# Designing a minibinder against Helicobacter ribonuclease P protein

A histidine sits on a strand of the Helicobacter ribonuclease P protein component, just past a tyrosine and an arginine, at a site bordered by lysines. Our 79-residue minibinder is modelled against this surface. The structures are predictions, and every binding outcome is inferred from them without any measurement.

Target sequence: MDMLKTKAEFDFIYKKGFYRHSKEFVLYVYRDKILDSTSKLGLKLGLSVSKKVGNAVKRNLIKRRIKALFQEFEKTLSLIGCRIVFVAKEGVYLLSFQDLRKNILDCLSFVLHKLGGQKI

Starting binder: PPELTSEERAILKVIRNPELRSYARRYFEAIEAGASESELAEIMAEPHDDKLGELLMSAIRLYRDGKPEEAKAVFEKNQ

In silico complex, binder last:
Amino acid sequence: MDMLKTKAEFDFIYKKGFYRHSKEFVLYVYRDKILDSTSKLGLKLGLSVSKKVGNAVKRNLIKRRIKALFQEFEKTLSLIGCRIVFVAKEGVYLLSFQDLRKNILDCLSFVLHKLGGQKI
Amino acid sequence: PPELTSEERAILKVIRNPELRSYARRYFEAIEAGASESELAEIMAEPHDDKLGELLMSAIRLYRDGKPEEAKAVFEKNQ
Repeated sequence: MDMLKTKAEFDFIYKKGFYRHSKEFVLYVYRDKILDSTSKLGLKLGLSVSKKVGNAVKRNLIKRRIKALFQEFEKTLSLIGCRIVFVAKEGVYLLSFQDLRKNILDCLSFVLHKLGGQKI
Repeated sequence: PPELTSEERAILKVIRNPELRSYARRYFEAIEAGASESELAEIMAEPHDDKLGELLMSAIRLYRDGKPEEAKAVFEKNQ
């Protein structure tokens, strides 16, 4: 799993990605088309956690939790060629780790279904 | 404050929900002020109500795709 880093990488996904709102975050998903068998793209993850969401300690905690969850999802789901942006909302810290996982999986299921009928 | 386009003003006129209209106005003002996509995405993530957020995003995406009448219809039918 690689991380998205540049403004241009985020901007592309904000414009072109499929999306799903939850109460605590927005999830954007863009899937690259695999044009040949040598195109083996892992998951790329971007995190958007603005200062409005919390102090530096809380922001770093949520970033660590989201990275850990998507590392797990990369092993358990077919996320090949996916570029994902997680946008935190106020109140994301109110979720337990398990509720956060469940809510992210629900959003992923919705978006991946729209991309090509993939079920989780 | 940046002047809104006639299309943007027409869209705002059909939004009856004051909260939804406020988010849409802020989005259009940000567009006309030259806001980055990251700044625009932050506005779109501000609604606490996930149904309101989905409605706002679906209409805004249609507008950005050059379909302002479809965007207007989404706001009219779903408030």

The binder's helix 4 lies along the target strand carrying Tyr19, Arg20 and His21, while its helix 3 meets the target helix bearing Asp11, Tyr14 and Lys15. Each design is built on the running best and compared with it.

## E54D/S58D

E54D/S58D, in helix 4, is predicted to stabilize the complex greatly. The shorter Asp54 keeps the salt bridge to target Arg20 and the hydrogen bond to the His21 backbone, but leaves Tyr19. Asp58 adds a side-chain hydrogen bond to that tyrosine, while binder Glu37 loses its salt bridge to target Lys15. Short carboxylates seem to suit this strand, though neither mutation is isolated. Both are carried forward.

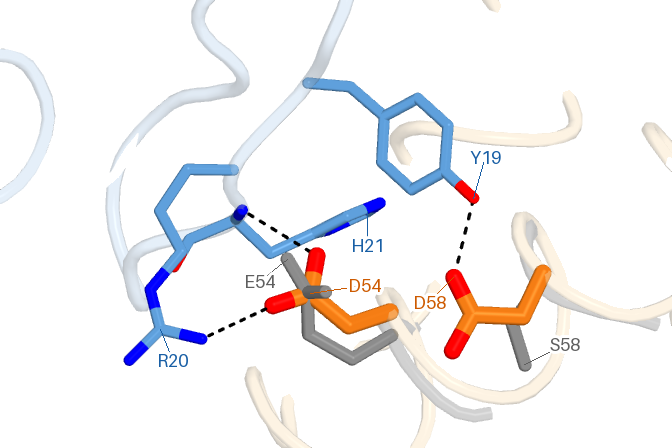
E54D/S58D beside target Tyr19, Arg20 and His21, with old side chains in gray, new ones in orange and target residues in blue. Each close-up shows one of several predicted models, with close polar atoms joined by dashes; some don't hold up in repeat predictions, and the text doesn't count them.

## D50P

D50P improves predicted binding and joins the running best. Proline keeps the aspartate's contacts with target His21 and Ser22 and also reaches Lys23, although binder Met44 loses a backbone hydrogen bond to His21. The rigid ring may also steady the start of helix 4.

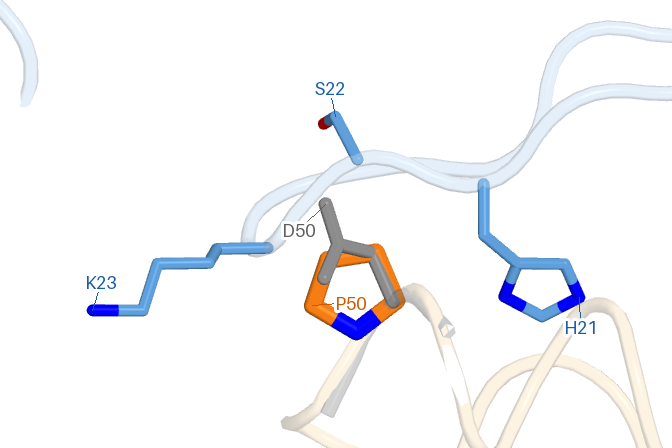
D50P with target His21, Ser22 and Lys23.

## G53L

The predicted effect of G53L is strongly negative, and it is dropped. Gly53, in helix 4, hydrogen-bonds through its backbone to target His21; with leucine, the model cannot place the binder reliably. So close an approach probably leaves little room for a side chain.

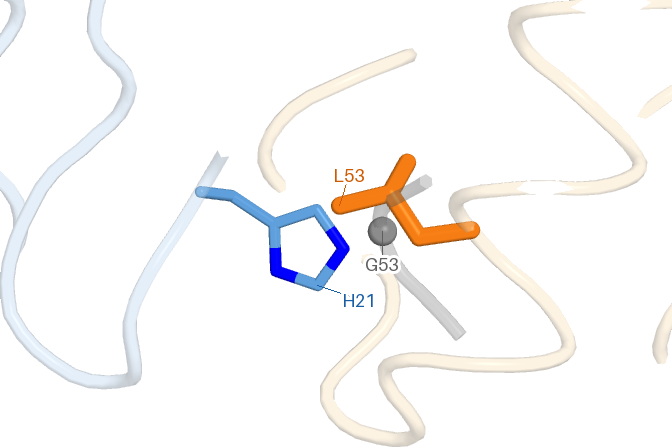
G53L with target His21.

## E42P

E42P is less likely to bind, by the model, and is discarded. Glu42 only grazes target Ser50, and proline makes no lasting contact. Binder Ser38 gains hydrogen bonds to target Asp11, while binder His48 leaves target Lys23. A proline within helix 3 may distort it.

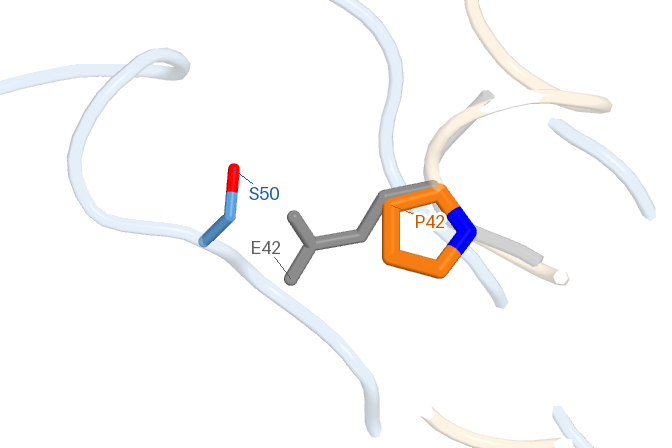
E42P with target Ser50.

## E42I/R61L

E42I/R61L is predicted to destabilize the complex severely and is rejected. Ile42 stays as peripheral as the glutamate. Arg61, in helix 4, hydrogen-bonds to the backbone of target Tyr14, Lys15 and Gly17, whereas leucine keeps only the contact with Tyr19. Losing those bonds is the likelier cause.

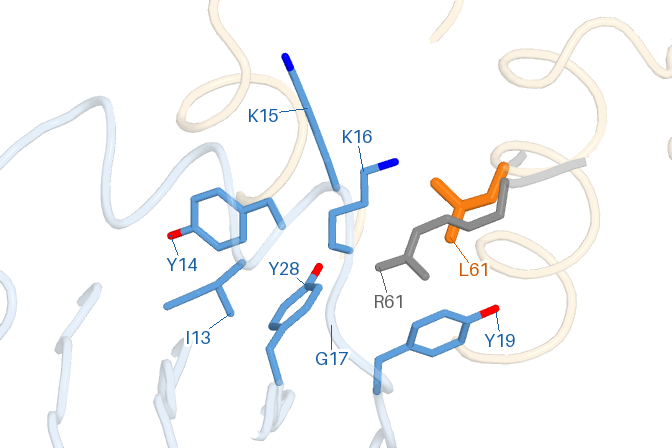
R61L with target Tyr14, Lys15, Gly17, Tyr19 and their neighbors.

## S38G/E42Q/M44L

With S38G/E42Q/M44L, all in helix 3, predicted binding is improved. Gly38 remains marginal, but the neutral amide of Gln42 hydrogen-bonds to target Ser48. The Leu44 backbone regains the bond to target His21, which binder Met57 now also contacts. The credit cannot be divided, and all three enter the running best.

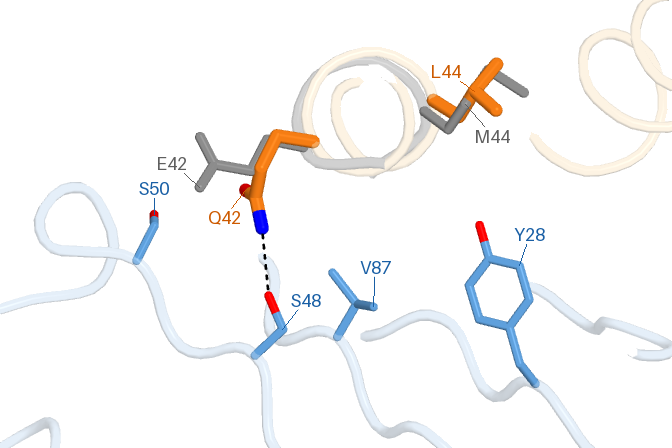
E42Q and M44L with target Tyr28, Ser48, Ser50 and Val87.

## M57F

M57F sharply reduces predicted binding and is not kept. From helix 4, Met57 rests against target Tyr19, His21 and Tyr28; phenylalanine keeps these and adds Val26. The contacts do not explain the loss, though a rigid ring may fit less comfortably than a flexible chain.

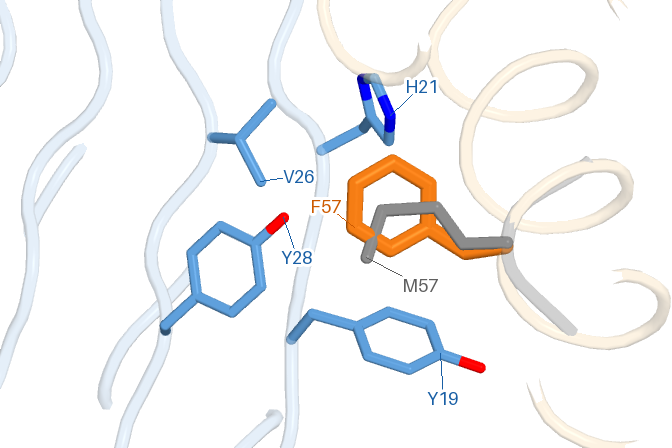
M57F with target Tyr19, His21, Val26 and Tyr28.

## G38K/P50V

For G38K/P50V the predicted effect is heavily negative, so neither stays. Val50 loses the proline's contact with target Lys23, although binder His48 gains a hydrogen bond to that lysine's backbone. Lys38 brushes target Ser48, and binder Gln42 loses its bond there, so either mutation could be responsible.

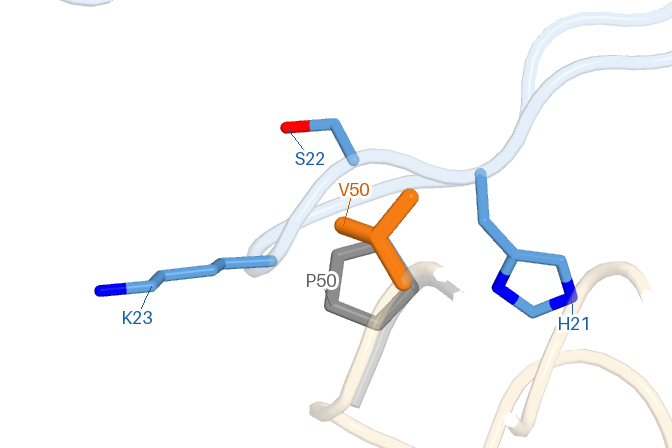
P50V with target His21, Ser22 and Lys23.

## Q42R/R61I

Q42R/R61I is far less likely to bind, by the model, and is set aside. Arg42 gives up the hydrogen bond to target Ser48. Ile61 still touches target Tyr19, but loses Lys16 and has no donor for the backbone carbonyls that arginine reaches.

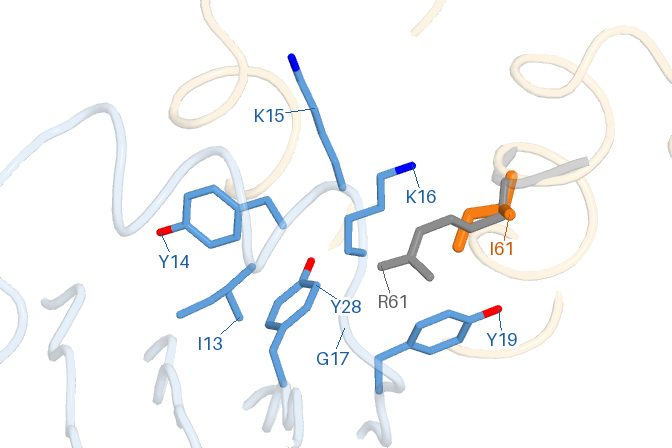
R61I with target Tyr14, Lys15, Lys16, Gly17, Tyr19 and nearby residues.

## A41K/D54N

A41K/D54N is predicted to destabilize the complex greatly and is dropped. In helix 3, Lys41 extends beyond alanine's contact with target Tyr14 to Tyr28, Val87 and a hydrogen bond with Ser48. Neutral Asn54 forfeits the salt bridge to target Arg20, and binder Gly53 loses its bond to target His21. The added positive charge may also be unwelcome on this basic surface.

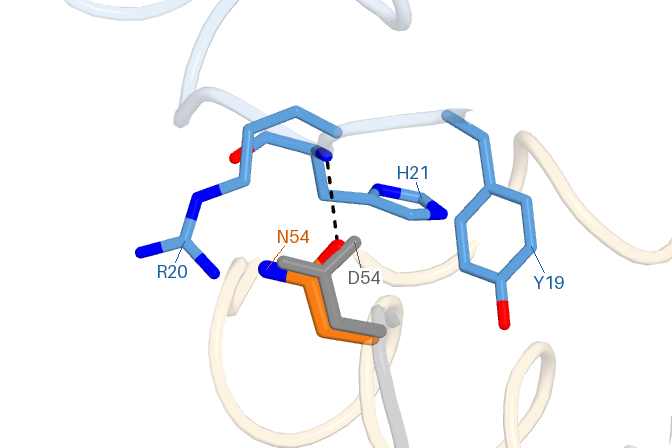
D54N with target Tyr19, Arg20 and His21.

## M57F/D58Y/R61K

Predicted binding falls steeply with M57F/D58Y/R61K, which is discarded. Phe57 loses target His21, and Tyr58 loses the hydrogen bonds to Tyr19. Lys61 keeps the charge but none of arginine's bonds to the target backbone, suggesting that these need the guanidinium's reach and shape.

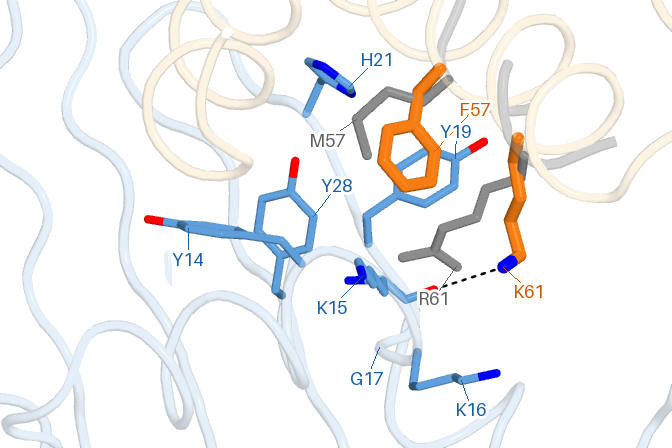
M57F and R61K with target Tyr14, Lys15, Tyr19, His21, Tyr28 and their neighbors.

## P47L/G53A

P47L/G53A reduces predicted binding and is not adopted. In the loop before helix 4, Leu47 loses the proline's backbone hydrogen bond to target Lys89. Ala53 touches target His21, but the backbone bonds to it from binder positions 44 and 53 disappear. Even a methyl group may crowd the histidine.

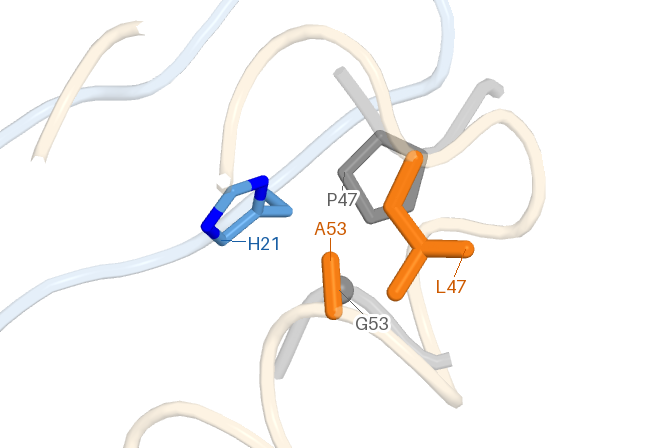
P47L/G53A with target His21.

## G38W

G38W leaves predicted binding essentially unchanged, so Gly38 stays. Glycine only skims target Asp11 and Tyr14, while tryptophan hydrogen-bonds to Ser48 and leans on Ser50. This edge of the interface appears to accept bulk without rewarding it.

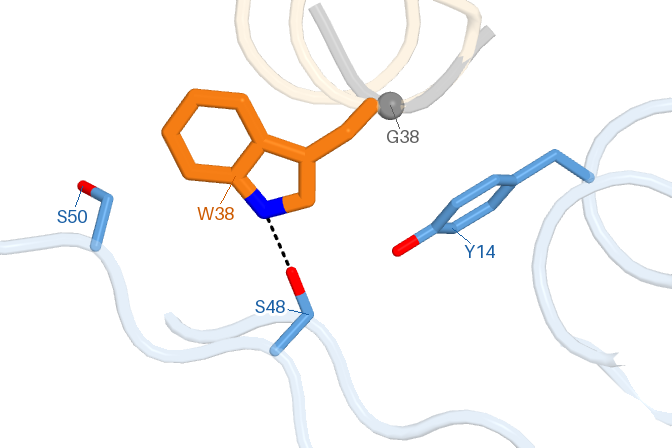
G38W with target Tyr14, Ser48 and Ser50.

## G53T/D54T

The predicted effect of G53T/D54T is strongly negative, and both are rejected. Thr53 hydrogen-bonds to target Lys89 but loses the backbone bond to His21, as does binder Leu44. Thr54 bonds to His21 yet abandons the Arg20 salt bridge. Crowding and lost charge probably both contribute.

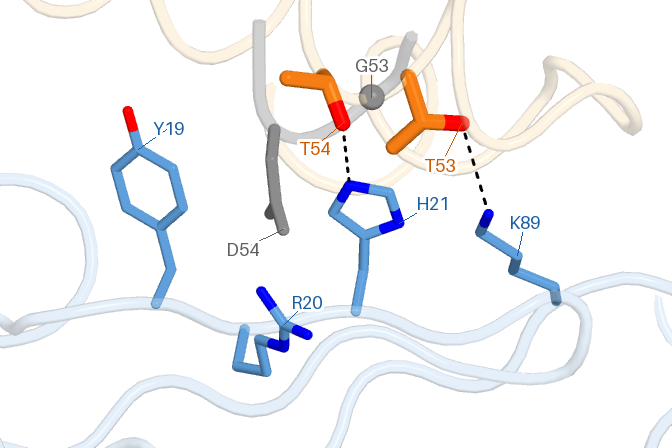
G53T/D54T with target Tyr19, Arg20, His21 and Lys89.

## G38F/M57R

By the model, G38F/M57R is much less likely to bind, and the running best stands. Phe38 makes only glancing contacts. Arg57 gains hydrogen bonds to target Tyr14, Tyr19 and Tyr28 but leaves His21. Since position 38 tolerates tryptophan, the likelier problem is a charge placed among these aromatic rings.

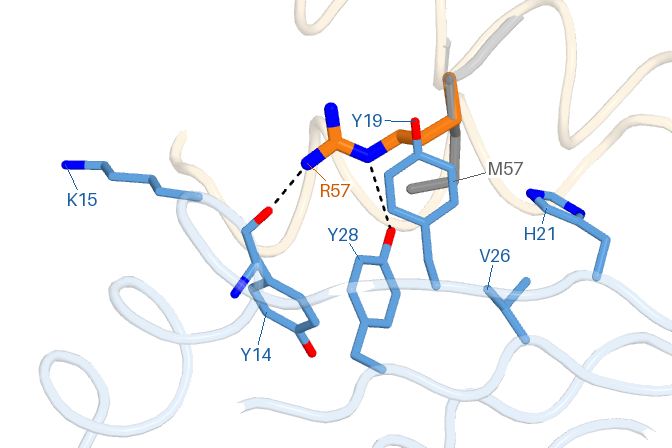
M57R with target Tyr14, Lys15, Tyr19, His21, Val26 and Tyr28.

## S36Q

S36Q is predicted to be about neutral and is not carried forward. From the loop before helix 3, glutamine reaches target Lys7, which serine hardly meets, and hydrogen-bonds to it. An exposed bond to a flexible lysine is probably worth little.

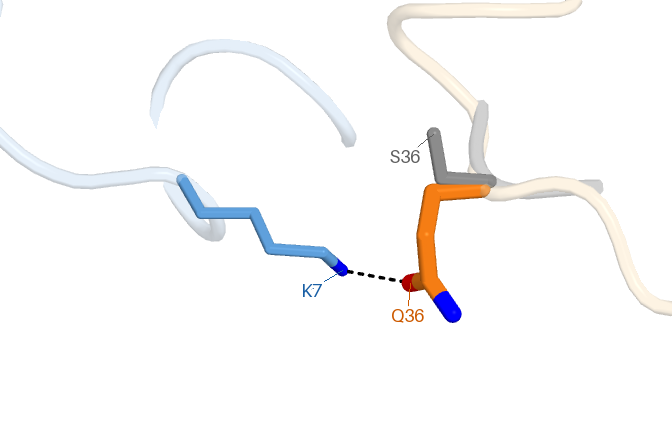
S36Q with target Lys7.

## Q42E/P50I/D54E

Q42E/P50I/D54E is predicted to destabilize the complex and is dropped. Glu42 loses the hydrogen bond to target Ser48, while Ile50 and Glu54 keep their predecessors' contacts. That lost bond may matter, as may the rigidity of proline and the shorter reach of aspartate.

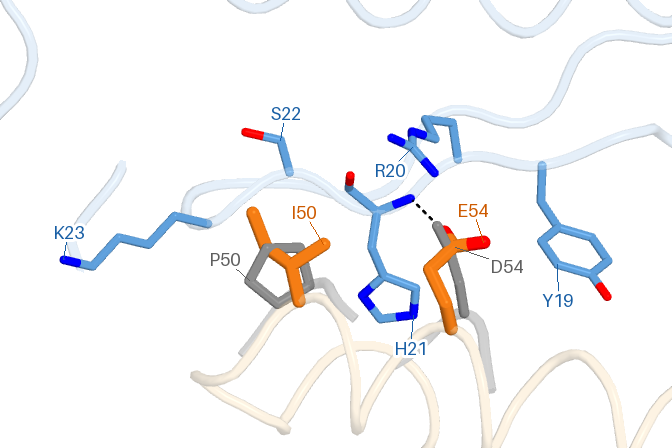
P50I and D54E with target Tyr19, Arg20, His21, Ser22 and Lys23.

## P50I/L52D

P50I/L52D greatly reduces predicted binding and is discarded. Here Ile50 loses target Lys23. Binder position 52 has no persistent target contact as either residue, so any harm from aspartate would be indirect, perhaps through weaker packing of helix 4 within the binder.

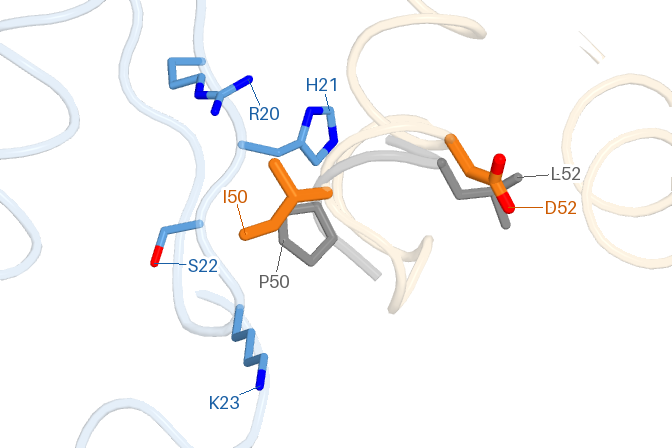
P50I/L52D with target Arg20, His21, Ser22 and Lys23.

## R61D

With R61D the predicted effect is negative, and arginine stays. Aspartate merely grazes target Lys15 and Tyr19 and cannot donate hydrogen bonds to the backbone of Tyr14, Lys15 and Gly17. Made alone, this mutation supports the inference that those bonds matter more than complementing the nearby lysines' charge.

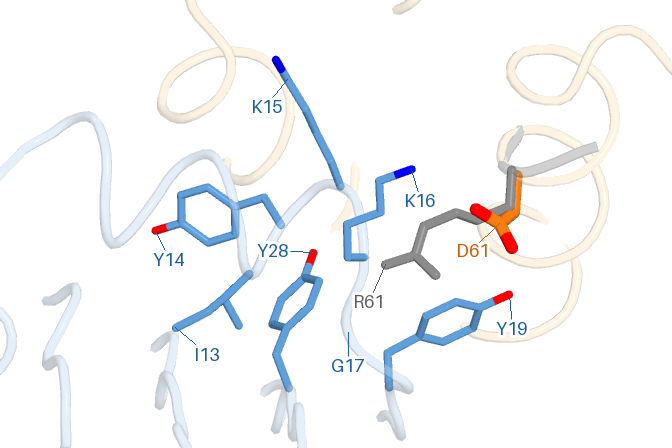
R61D with target Tyr14, Lys15, Lys16, Gly17, Tyr19 and surrounding residues.

## What the target wants

The best design overall carries S38G/E42Q/M44L/D50P/E54D/S58D. Its interface is confidently modelled, and its predicted binding is greatly improved over the start.

Final binder: PPELTSEERAILKVIRNPELRSYARRYFEAIEAGASEGELAQILAEPHDPKLGDLLMDAIRLYRDGKPEEAKAVFEKNQ

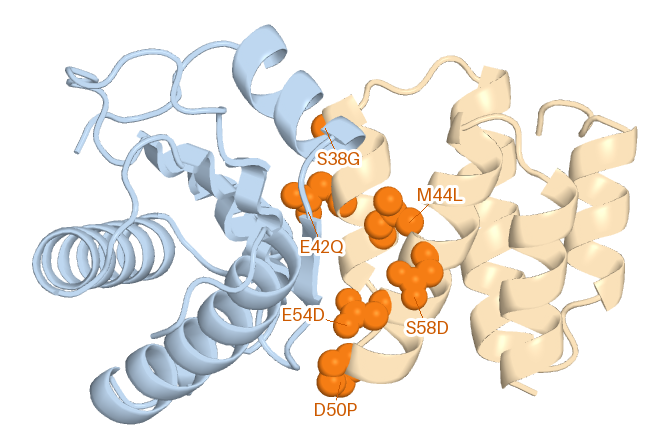
The final complex, with the target in pale blue, the binder in pale orange and side chains that differ from the start as orange spheres.

The predictions favor a close fit between the binder's helix 4 and the target strand from Tyr19 to His21. On the binder, that means proline at 50 against target His21, Ser22 and Lys23, glycine at 53 beside His21, and flexible methionine at 57 between Tyr19, His21 and Tyr28. Aspartates at 54 and 58, favored as a pair, engage target Arg20 and Tyr19, and arginine at 61 bonds to the target backbone from Tyr14 to Gly17. Binder Gln42 and Leu44, adopted together with Gly38, add hydrogen bonds to target Ser48 and His21.

The predictions argue against side chains at binder position 53, a ring or charge at 57, removing the charge at 54, replacing Arg61, and proline at 42. Extra contacts from the peripheral positions 36 and 38 bring no predicted gain.